Interviewer: The target is an aspartyl protease from the TACK group, or possibly one domain of it: MGHVRVKTVFYNAVDYVRWVSGELPETSVRRVKADSLVDTGATYPALPRDIIGKLGLVFLREVEGEVAGGRAKLTLYGLAIVQIEDRIAECPVIGRPEGTTPIVGVVVLEQMGFRVDPVTGRLVKGLPLML

The starting design is a 76-residue minibinder: SKPREPTKEEVKEIVREILKEDPEAARQLKEAGLSEEEIVERLTFFFRQFTKPVKGRELLIRIFKLLIKALIASLQ

Here is the predicted structure of the unmutated complex.
């Protein structure tokens, strides 16, 4: 199984904005570091519910997505900021069972200007496509 | 000044300012069928989810930009 991993930081987006504006100290920013899995089929990051709770993310809606065996209802939460190296993106996240590994999608990575090198499995940095 | 919750009129003014500068967001909310009052009500609800008032209008605007993105995501 050749799964690509990427170092990520997930933030509560409101905390992040308050921090960079000087209104909130860095130690108060809700964040989680992870060695996330890259999943070619994922549009949004997917986080286990214990991390969603730790970040204080808020329910947005249910969505339908494809899983093994058909379609399933997935729950969308926000507001999160995903950071990889020096780049960030604000995004919703999909909830996963507790204890599972965070997932980032290829679409989000490409929006941040990363691509996965199919030979090495490493992220390759380019210009951001759209922000 | 001290942190406080924005009034509905302040939220309305901020939303108008943000959407004037972001026509794509305005289009997406209009396509979803939301009136200005419905947008203000839903964003006020989202703001209260954080329970912590903030200082300063500039920070408030940055937060409402995030909340507008969340609202649009919740409608799609």
């Amino acid at each position: 199984m050749g799964h690509v991993r990427v170092k990520t930081v997930f933030y509560n987006a409101v905390d992040y904005v308050r921090w960079v504006s000087g209104e909130l100290p860095e130690t108060s920013v809700r964040r989680v570091k992870a060695d996330s899995l890259v999943d070619t089929g994922a549009t949004y990051p997917a986080l286990p519910r214990d991390i969603i709770g730790k970040l204080g993310l808020v329910f947005l809606r249910e969505v339908e997505g494809e899983v093994a065996g058909g379609r399933a209802k997935l729950t969308l939460y926000g507001l999160a900021i995903v950071q990889i190296e020096d780049r960030i993106a604000e995004c919703p996240v999909i909830g996963r069972p507790e204890g599972t590994t965070p997932i980032v999608g290829v679409v989000v990575l490409e929006q941040m200007g990363f691509r996965v090198d199919p030979v090495t499995g490493r992220l390759v940095k380019g210009l951001p496509l759209m922000l | 000044s001290k942190p406080r919750e924005p009034t509905k009129e302040e939220v309305k003014e901020i939303v108008r300012e943000i959407l004037k500068e972001d026509p794509e967001a305005a289009r997406q909310l209009k396509e979803a069928g939301l009136s200005e009052e419905e947008i203000v009500e839903r964003l006020t609800f989202f703001f209260r989810q954080f329970t912590k008032p903030v200082k300063g209008r500039e920070l408030l605007i940055r937060i409402f930009k995030l909340l507008i993105k969340a609202l649009i995501a919740s409608l799609q």

How does it sit on the target?

Designer: Mainly through its third and fourth helices. On helix 3, Phe46 and Gln49 rest against target Leu60 and Val58. On helix 4, Leu59, Arg62, Ile63 and Leu66 meet the target helix carrying Val14, Val17 and Arg18. Further along, binder Lys69 pairs with target Glu90, while binder Ala70, Ala73 and Ser74 touch target Leu79, Pro92 and Leu60, respectively. All structures and binding effects here are computed, so experiments might show something different.

Interviewer: Would I63W be expected to raise or lower binding?

Designer: Lower it, most likely, and by a lot. Ile63 on binder helix 4 lies against target Val14, whereas the tryptophan mutant has no reliably predicted placement. The large indole may simply not fit between the helices.

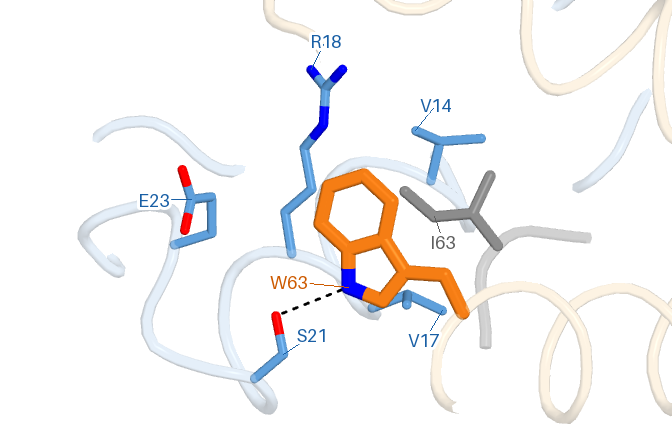
I63W is shown with the old side chain gray, the new one orange, and target Val14, Val17, Arg18, Ser21 and Glu23 blue. Throughout, dashed lines are the polar contacts of just the one model drawn; only those that persist from model to model count as bonds in the text.

Interviewer: Does F50Y make the binder stickier?

Designer: Yes, much stickier in the prediction. Phe50 on binder helix 3 only grazes target Val14 and Leu79. Tyrosine nestles against target Val14, Val58 and Gly78, hydrogen-bonds to the backbone of Gly78 and Leu79, and makes a backbone hydrogen bond to target Arg30. Its added hydroxyl probably anchors a previously loose ring. Binder Thr51 also gains contact with target Val14, and a backbone bond to target Arg61 shifts from binder Ser74 to Ala73. This mutant becomes the parent sequence, the basis for comparison.

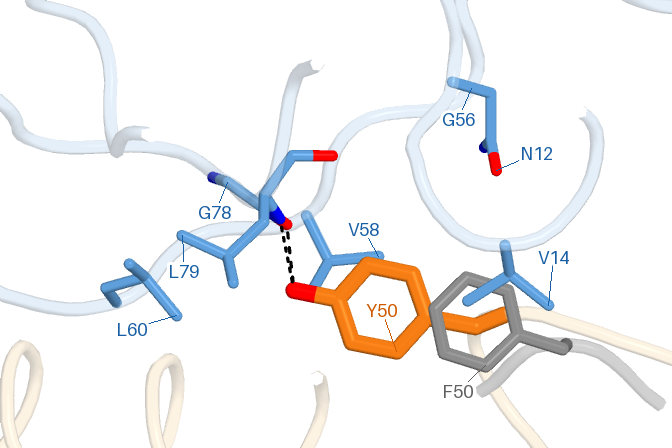
F50Y is shown among target Asn12, Val14, Gly56, Val58, Leu60, Gly78 and Leu79.

Interviewer: What is the predicted consequence of K65R?

Designer: None. Neither lysine nor arginine at this helix 4 position keeps in contact with the target, and the positive charge is preserved. The parent sequence stays as it is.

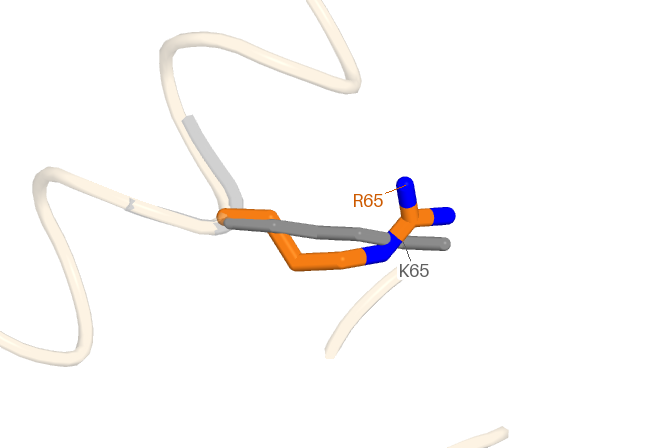
K65R is shown with no target residue close enough to draw.

Interviewer: Does R62Q strengthen or weaken the complex?

Designer: It is predicted to do neither. Arginine and glutamine on binder helix 4 both lean on target Val17, probably through their methylene groups, so the charge seems dispensable. The parent sequence keeps Arg62.

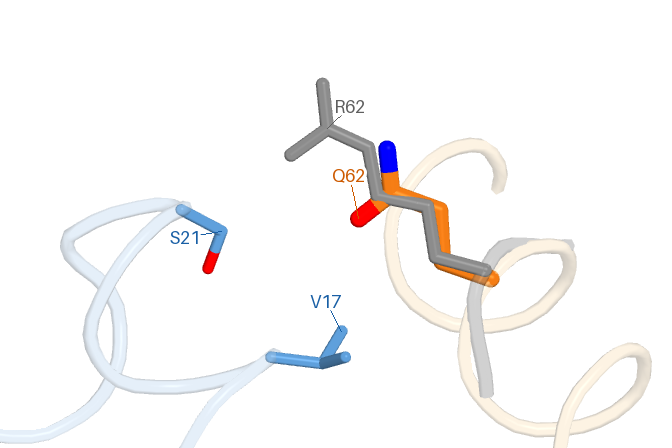
R62Q is shown beside target Val17 and Ser21.

Interviewer: With T7S, is binding increased, decreased or unchanged?

Designer: Decreased, by prediction. This position lies in a loop near the binder's N terminus, and neither residue there holds a target contact. Far away, binder Ala73 gains contact with target Pro92 and loses its backbone bond to target Arg61. The contacts offer no clear explanation, and Thr7 stays.

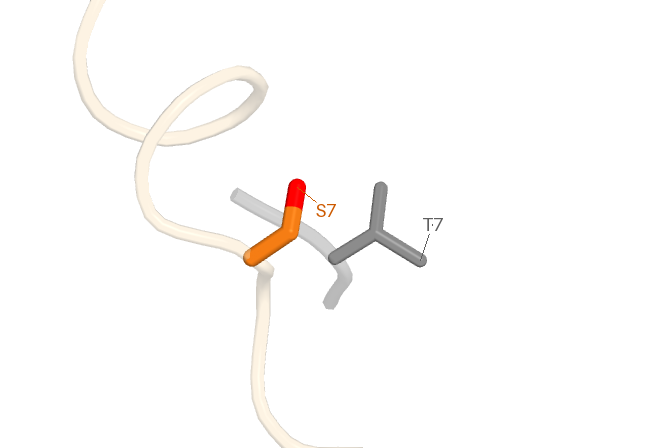
T7S is shown with no target residue near enough to include.

Interviewer: Should K52L raise or lower binding relative to the parent sequence?

Designer: Lower it sharply, the prediction says. Lys52, in the binder loop after helix 3, has no lasting target contact. Leucine lies against target Arg18 and forms a backbone hydrogen bond to it, while binder Lys55 and Arg62 gain hydrogen bonds to target Glu23 and Ser21. These gains do not explain the decline, and they show that extra contacts need not mean a better design.

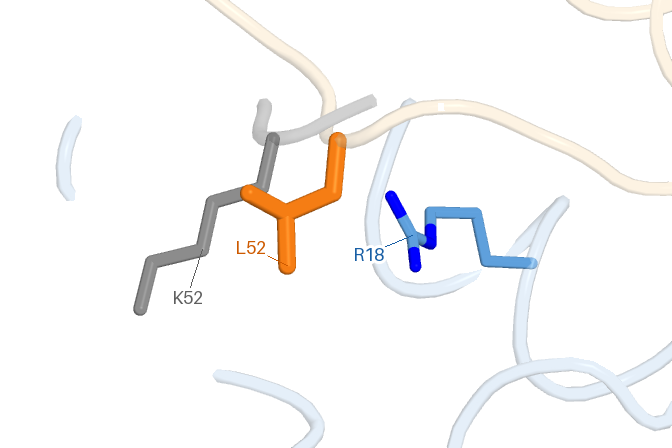
K52L is shown next to target Arg18.

Interviewer: Does I63M/A73L make the binder stickier?

Designer: No, it is modelled as far less sticky. In the parent sequence, Ile63 touches target Val14 and Ala73 has a backbone bond to target Arg61. With both helix 4 replacements, no dependable bound arrangement emerges. Neither is tested alone, so the blame cannot be assigned.

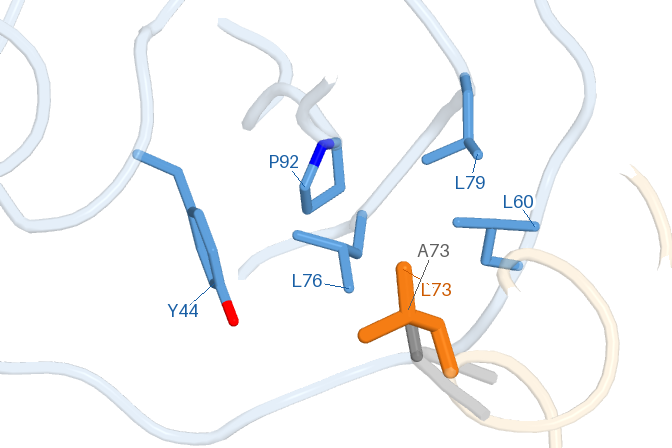
The A73L replacement is shown with target Tyr44, Leu60, Leu76, Leu79 and Pro92.

Interviewer: What verdict describes the expected effect of A73I?

Designer: Improvement. Near the end of binder helix 4, isoleucine keeps alanine's backbone bond to target Arg61 and adds packing against target Leu60 and Pro92. Binder Phe46 also picks up target Val58. The larger nonpolar side chain plausibly fills a hydrophobic space that alanine leaves open. A73I joins F50Y in the parent sequence.

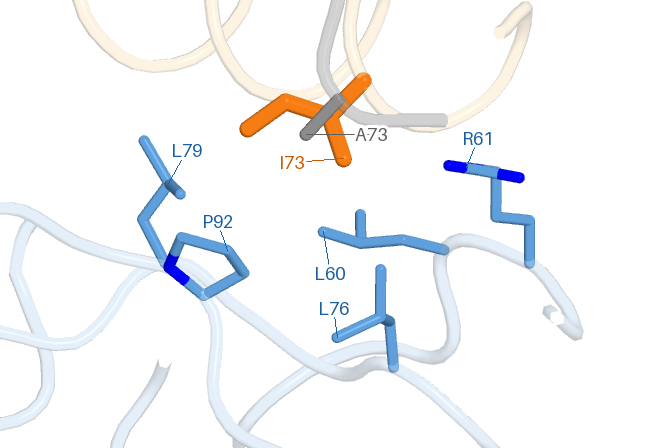
A73I is shown with target Leu60, Arg61, Leu76, Leu79 and Pro92.

Interviewer: Does S74F strengthen or weaken the complex?

Designer: It weakens the modelled complex greatly. Ser74, at the end of binder helix 4, sits against target Leu60, but phenylalanine only brushes target Leu60 and Arg61. Binder Phe46 and Gln49 both lose target Val58, and binder Tyr50 loses its backbone bond to target Arg30. The bulky ring may nudge the binder out of position, loosening helix 3.

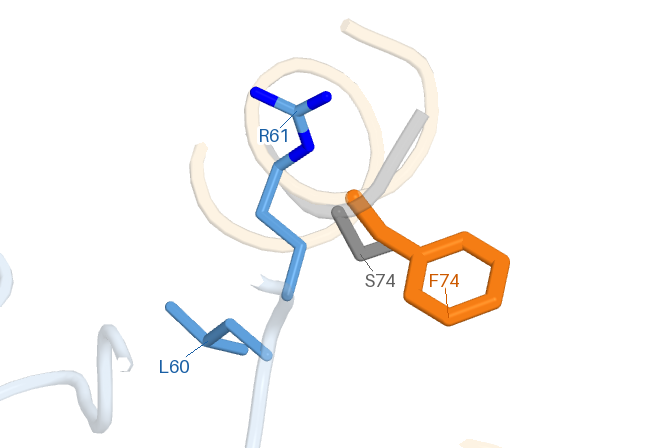
S74F is shown beside target Leu60 and Arg61.

Interviewer: How would you classify binding with L59M: increased, decreased or unchanged?

Designer: Greatly decreased, as computed. Leu59 on binder helix 4 touches target Val17, Arg18 and Glu23, and methionine keeps only the last two. Binder Val54, Leu66 and Ile73 also lose target Glu23, Glu90 and Leu60, respectively. Since both side chains are nonpolar, leucine's branched shape seems to matter.

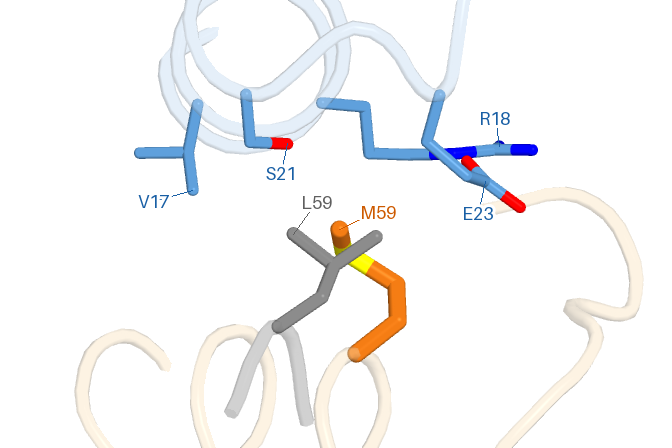
L59M is shown with target Val17, Arg18, Ser21 and Glu23.

Interviewer: Would R62L be expected to raise or lower binding?

Designer: Lower it, most likely. Leucine on binder helix 4 touches target Val17 just as arginine does, so the contacts do not account for the drop. Given that glutamine is tolerated, this position may prefer a side chain with a polar tip that can face water.

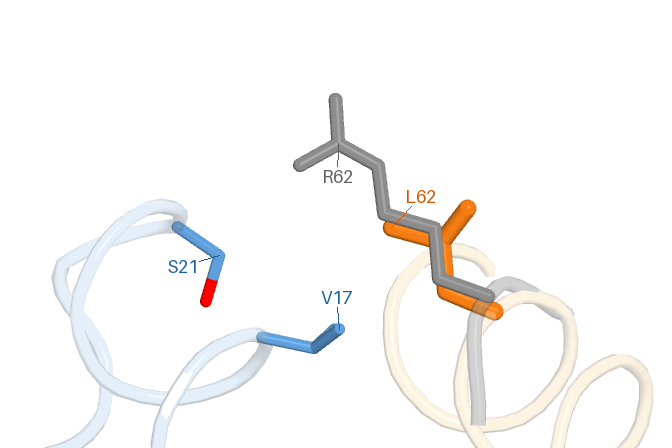
R62L is shown beside target Val17 and Ser21.

Interviewer: Is the binder stickier with F46W?

Designer: No, it is predicted to be much less sticky. Phe46 on binder helix 3 spans target Val58 and Leu60. Tryptophan retains only Leu60, and binder Tyr50 loses its backbone bond to target Arg30. The larger ring probably sits awkwardly on this target strand and disturbs the helix.

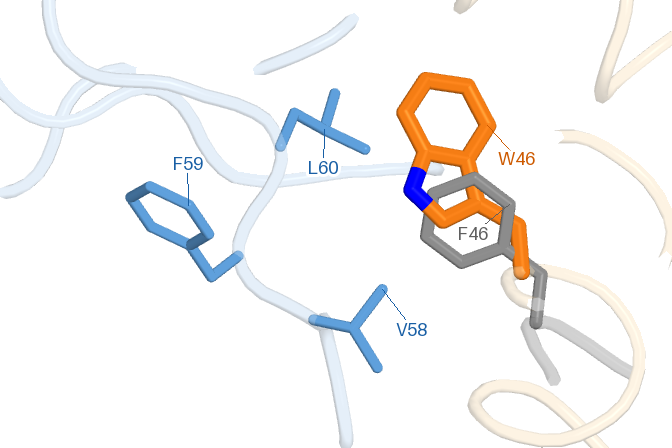
F46W is shown with target Val58, Phe59 and Leu60.

Interviewer: What is the predicted consequence of T51V/K69L?

Designer: Decline, and a large one. In the binder loop, valine keeps Thr51's contact with target Val14 but has no hydroxyl for its hydrogen bond to target Arg18. On helix 4, leucine keeps Lys69's contact with target Leu79 but cannot form its salt bridge to target Glu90. Binder Gln49 and Tyr50 lose contacts too, although binder Lys52 and Lys55 gain backbone bonds. Either polar loss could matter, and this mutant does not separate them.

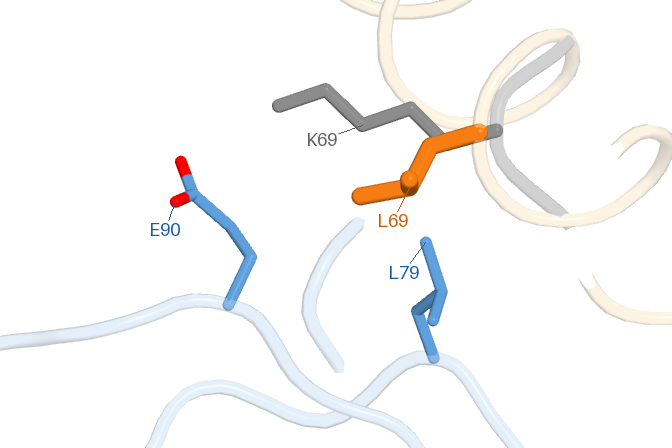
The K69L replacement is shown with target Leu79 and Glu90.

Interviewer: Does Q49G strengthen or weaken the complex?

Designer: It is expected to weaken it severely. Gln49 on binder helix 3 rests on target Val58, which glycine hardly reaches. Glycine also tends to destabilize helices, so the cost may combine lost packing with a looser backbone beside binder Tyr50.

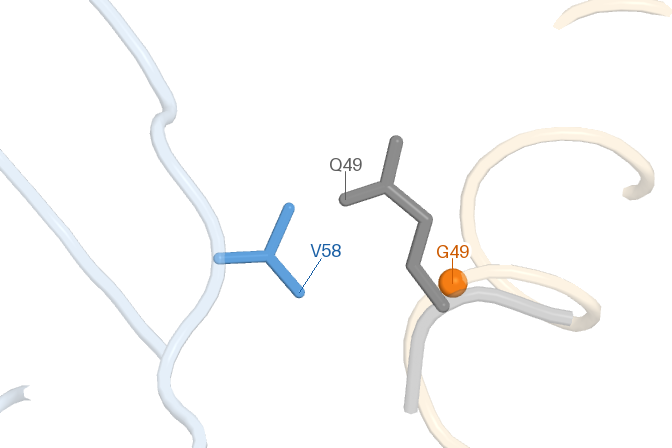
Q49G is shown next to target Val58.

Interviewer: Is binding increased, decreased or unchanged with F46L?

Designer: Essentially unchanged in the prediction. Phenylalanine on binder helix 3 covers target Val58 and Leu60, while leucine merely skims Val58. That packing therefore appears dispensable, and the trouble with tryptophan is more likely its bulk than a missing contact. The parent sequence retains Phe46.

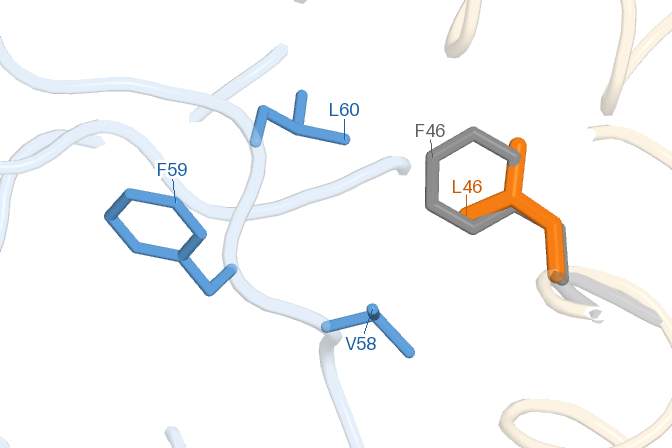
F46L is shown with target Val58, Phe59 and Leu60.

Interviewer: Would you expect L59Q to raise or lower binding?

Designer: Lower it, most likely by a wide margin. Leucine on binder helix 4 fits against target Val17, Arg18 and Glu23, but with glutamine the binder finds no convincing position. Even charged residues offer nonpolar stems to pack against, and an amide probably suits that surface poorly. Together with L59M, this suggests that both shape and hydrophobicity count here.

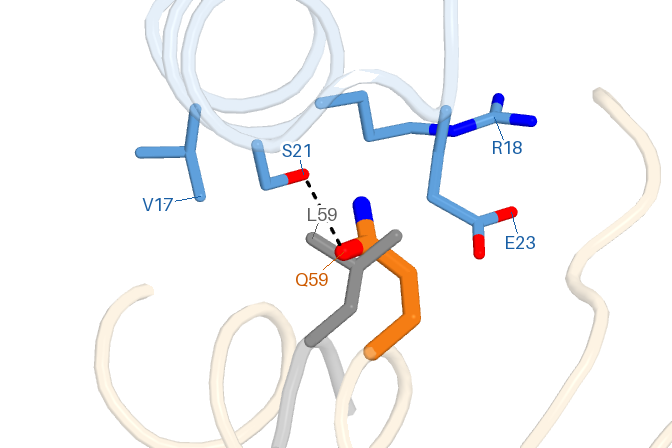
L59Q is shown with target Val17, Arg18, Ser21 and Glu23.

Interviewer: Does K69A make the binder stickier?

Designer: No, far less sticky, as modelled. Lys69 on binder helix 4 lies along target Leu79 and forms a salt bridge with target Glu90, and alanine does neither. Lysine's long nonpolar stem and charged tip seem matched to this pair, though removing both leaves their separate contributions unknown.

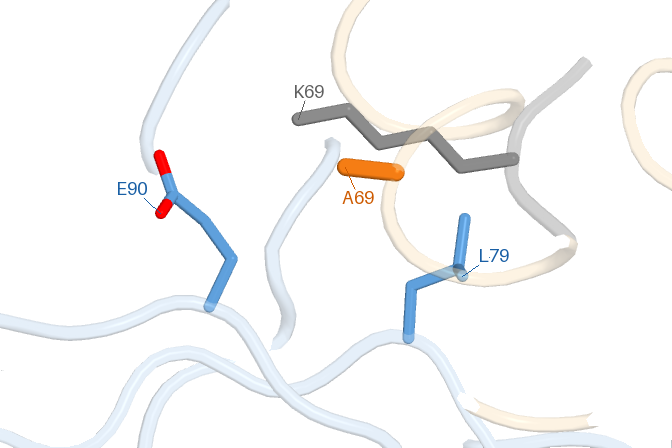
K69A is shown with target Leu79 and Glu90.

Interviewer: What verdict sums up the prediction for L66Q?

Designer: Decline, a steep one. Leu66, in the middle of binder helix 4, contacts target Ala13, Val14, Val17 and Glu90. Glutamine keeps Val17 and hydrogen-bonds to Glu90, but gives up the other two. The new bond apparently cannot repay the cost of placing a polar group on a largely nonpolar patch.

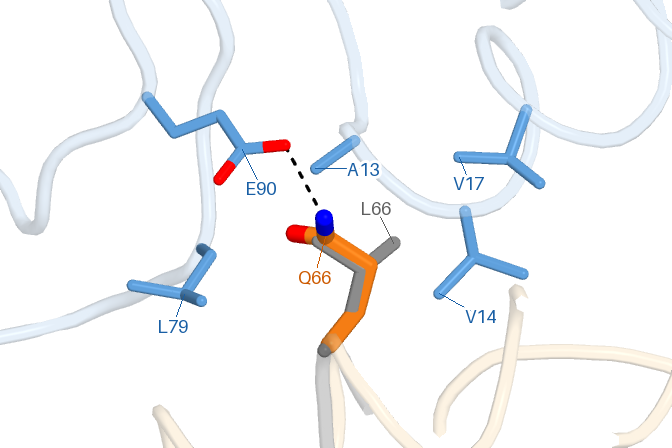
L66Q is shown among target Ala13, Val14, Val17, Leu79 and Glu90.

Interviewer: Does F47Y/K65R strengthen or weaken the complex?

Designer: It strengthens it, according to the prediction. Neither binder position, 47 on helix 3 or 65 on helix 4, has a persistent target contact before or after, so the contacts leave the gain unexplained. K65R alone is neutral in an earlier parent sequence, which hints at a role for F47Y, but that replacement is never tested alone. Both are carried forward.

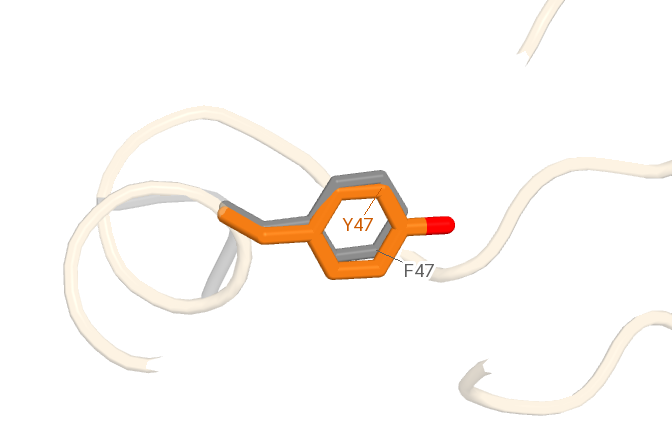
The F47Y replacement is shown with no target residue close enough to draw.

Interviewer: Which design is best overall?

Designer: The one carrying F47Y/F50Y/K65R/A73I. Its interface is confidently modelled, and it is predicted to bind far better than the starting design. Its sequence is: SKPREPTKEEVKEIVREILKEDPEAARQLKEAGLSEEEIVERLTFFYRQYTKPVKGRELLIRIFRLLIKALIISLQ

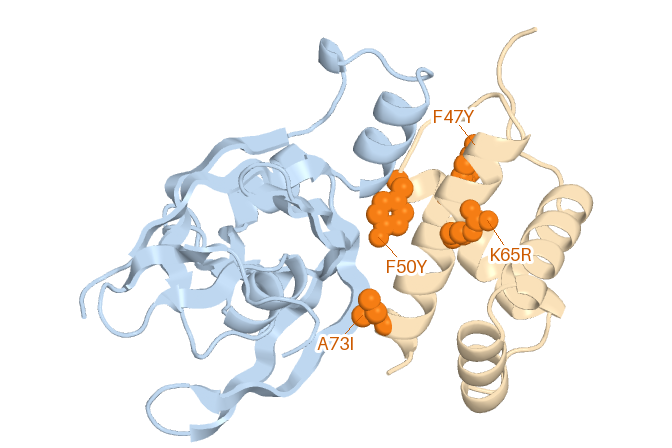
The whole final complex is shown with the target pale blue, the binder pale orange, and the side chains of F47Y/F50Y/K65R/A73I as orange spheres.

Interviewer: What does this target want from a binder?

Designer: The predictions favor a closely fitted nonpolar face with a few well-placed polar groups. On binder helix 3, they favor tyrosine at 50, which reaches the target backbone at Gly78 and Leu79, and glutamine over glycine at 49, against target Val58. On helix 4, they favor the branched nonpolar residues Leu59, Ile63 and Leu66 against the target helix bearing Val14 and Val17, isoleucine at 73 against target Leu60 and Pro92, and lysine at 69 opposite target Glu90. Binder Thr51, which bonds to target Arg18, may contribute as well.

There is some freedom at binder position 46, which accepts leucine, and at 62, which accepts glutamine but does worse with leucine. Away from direct contact, the predictions favor keeping binder Thr7 and Lys52 and taking Tyr47 and Arg65 together. They disfavor tryptophan at binder positions 46 and 63, phenylalanine at 74, glutamine at 59 or 66, and even the modest change of shape that methionine brings at 59.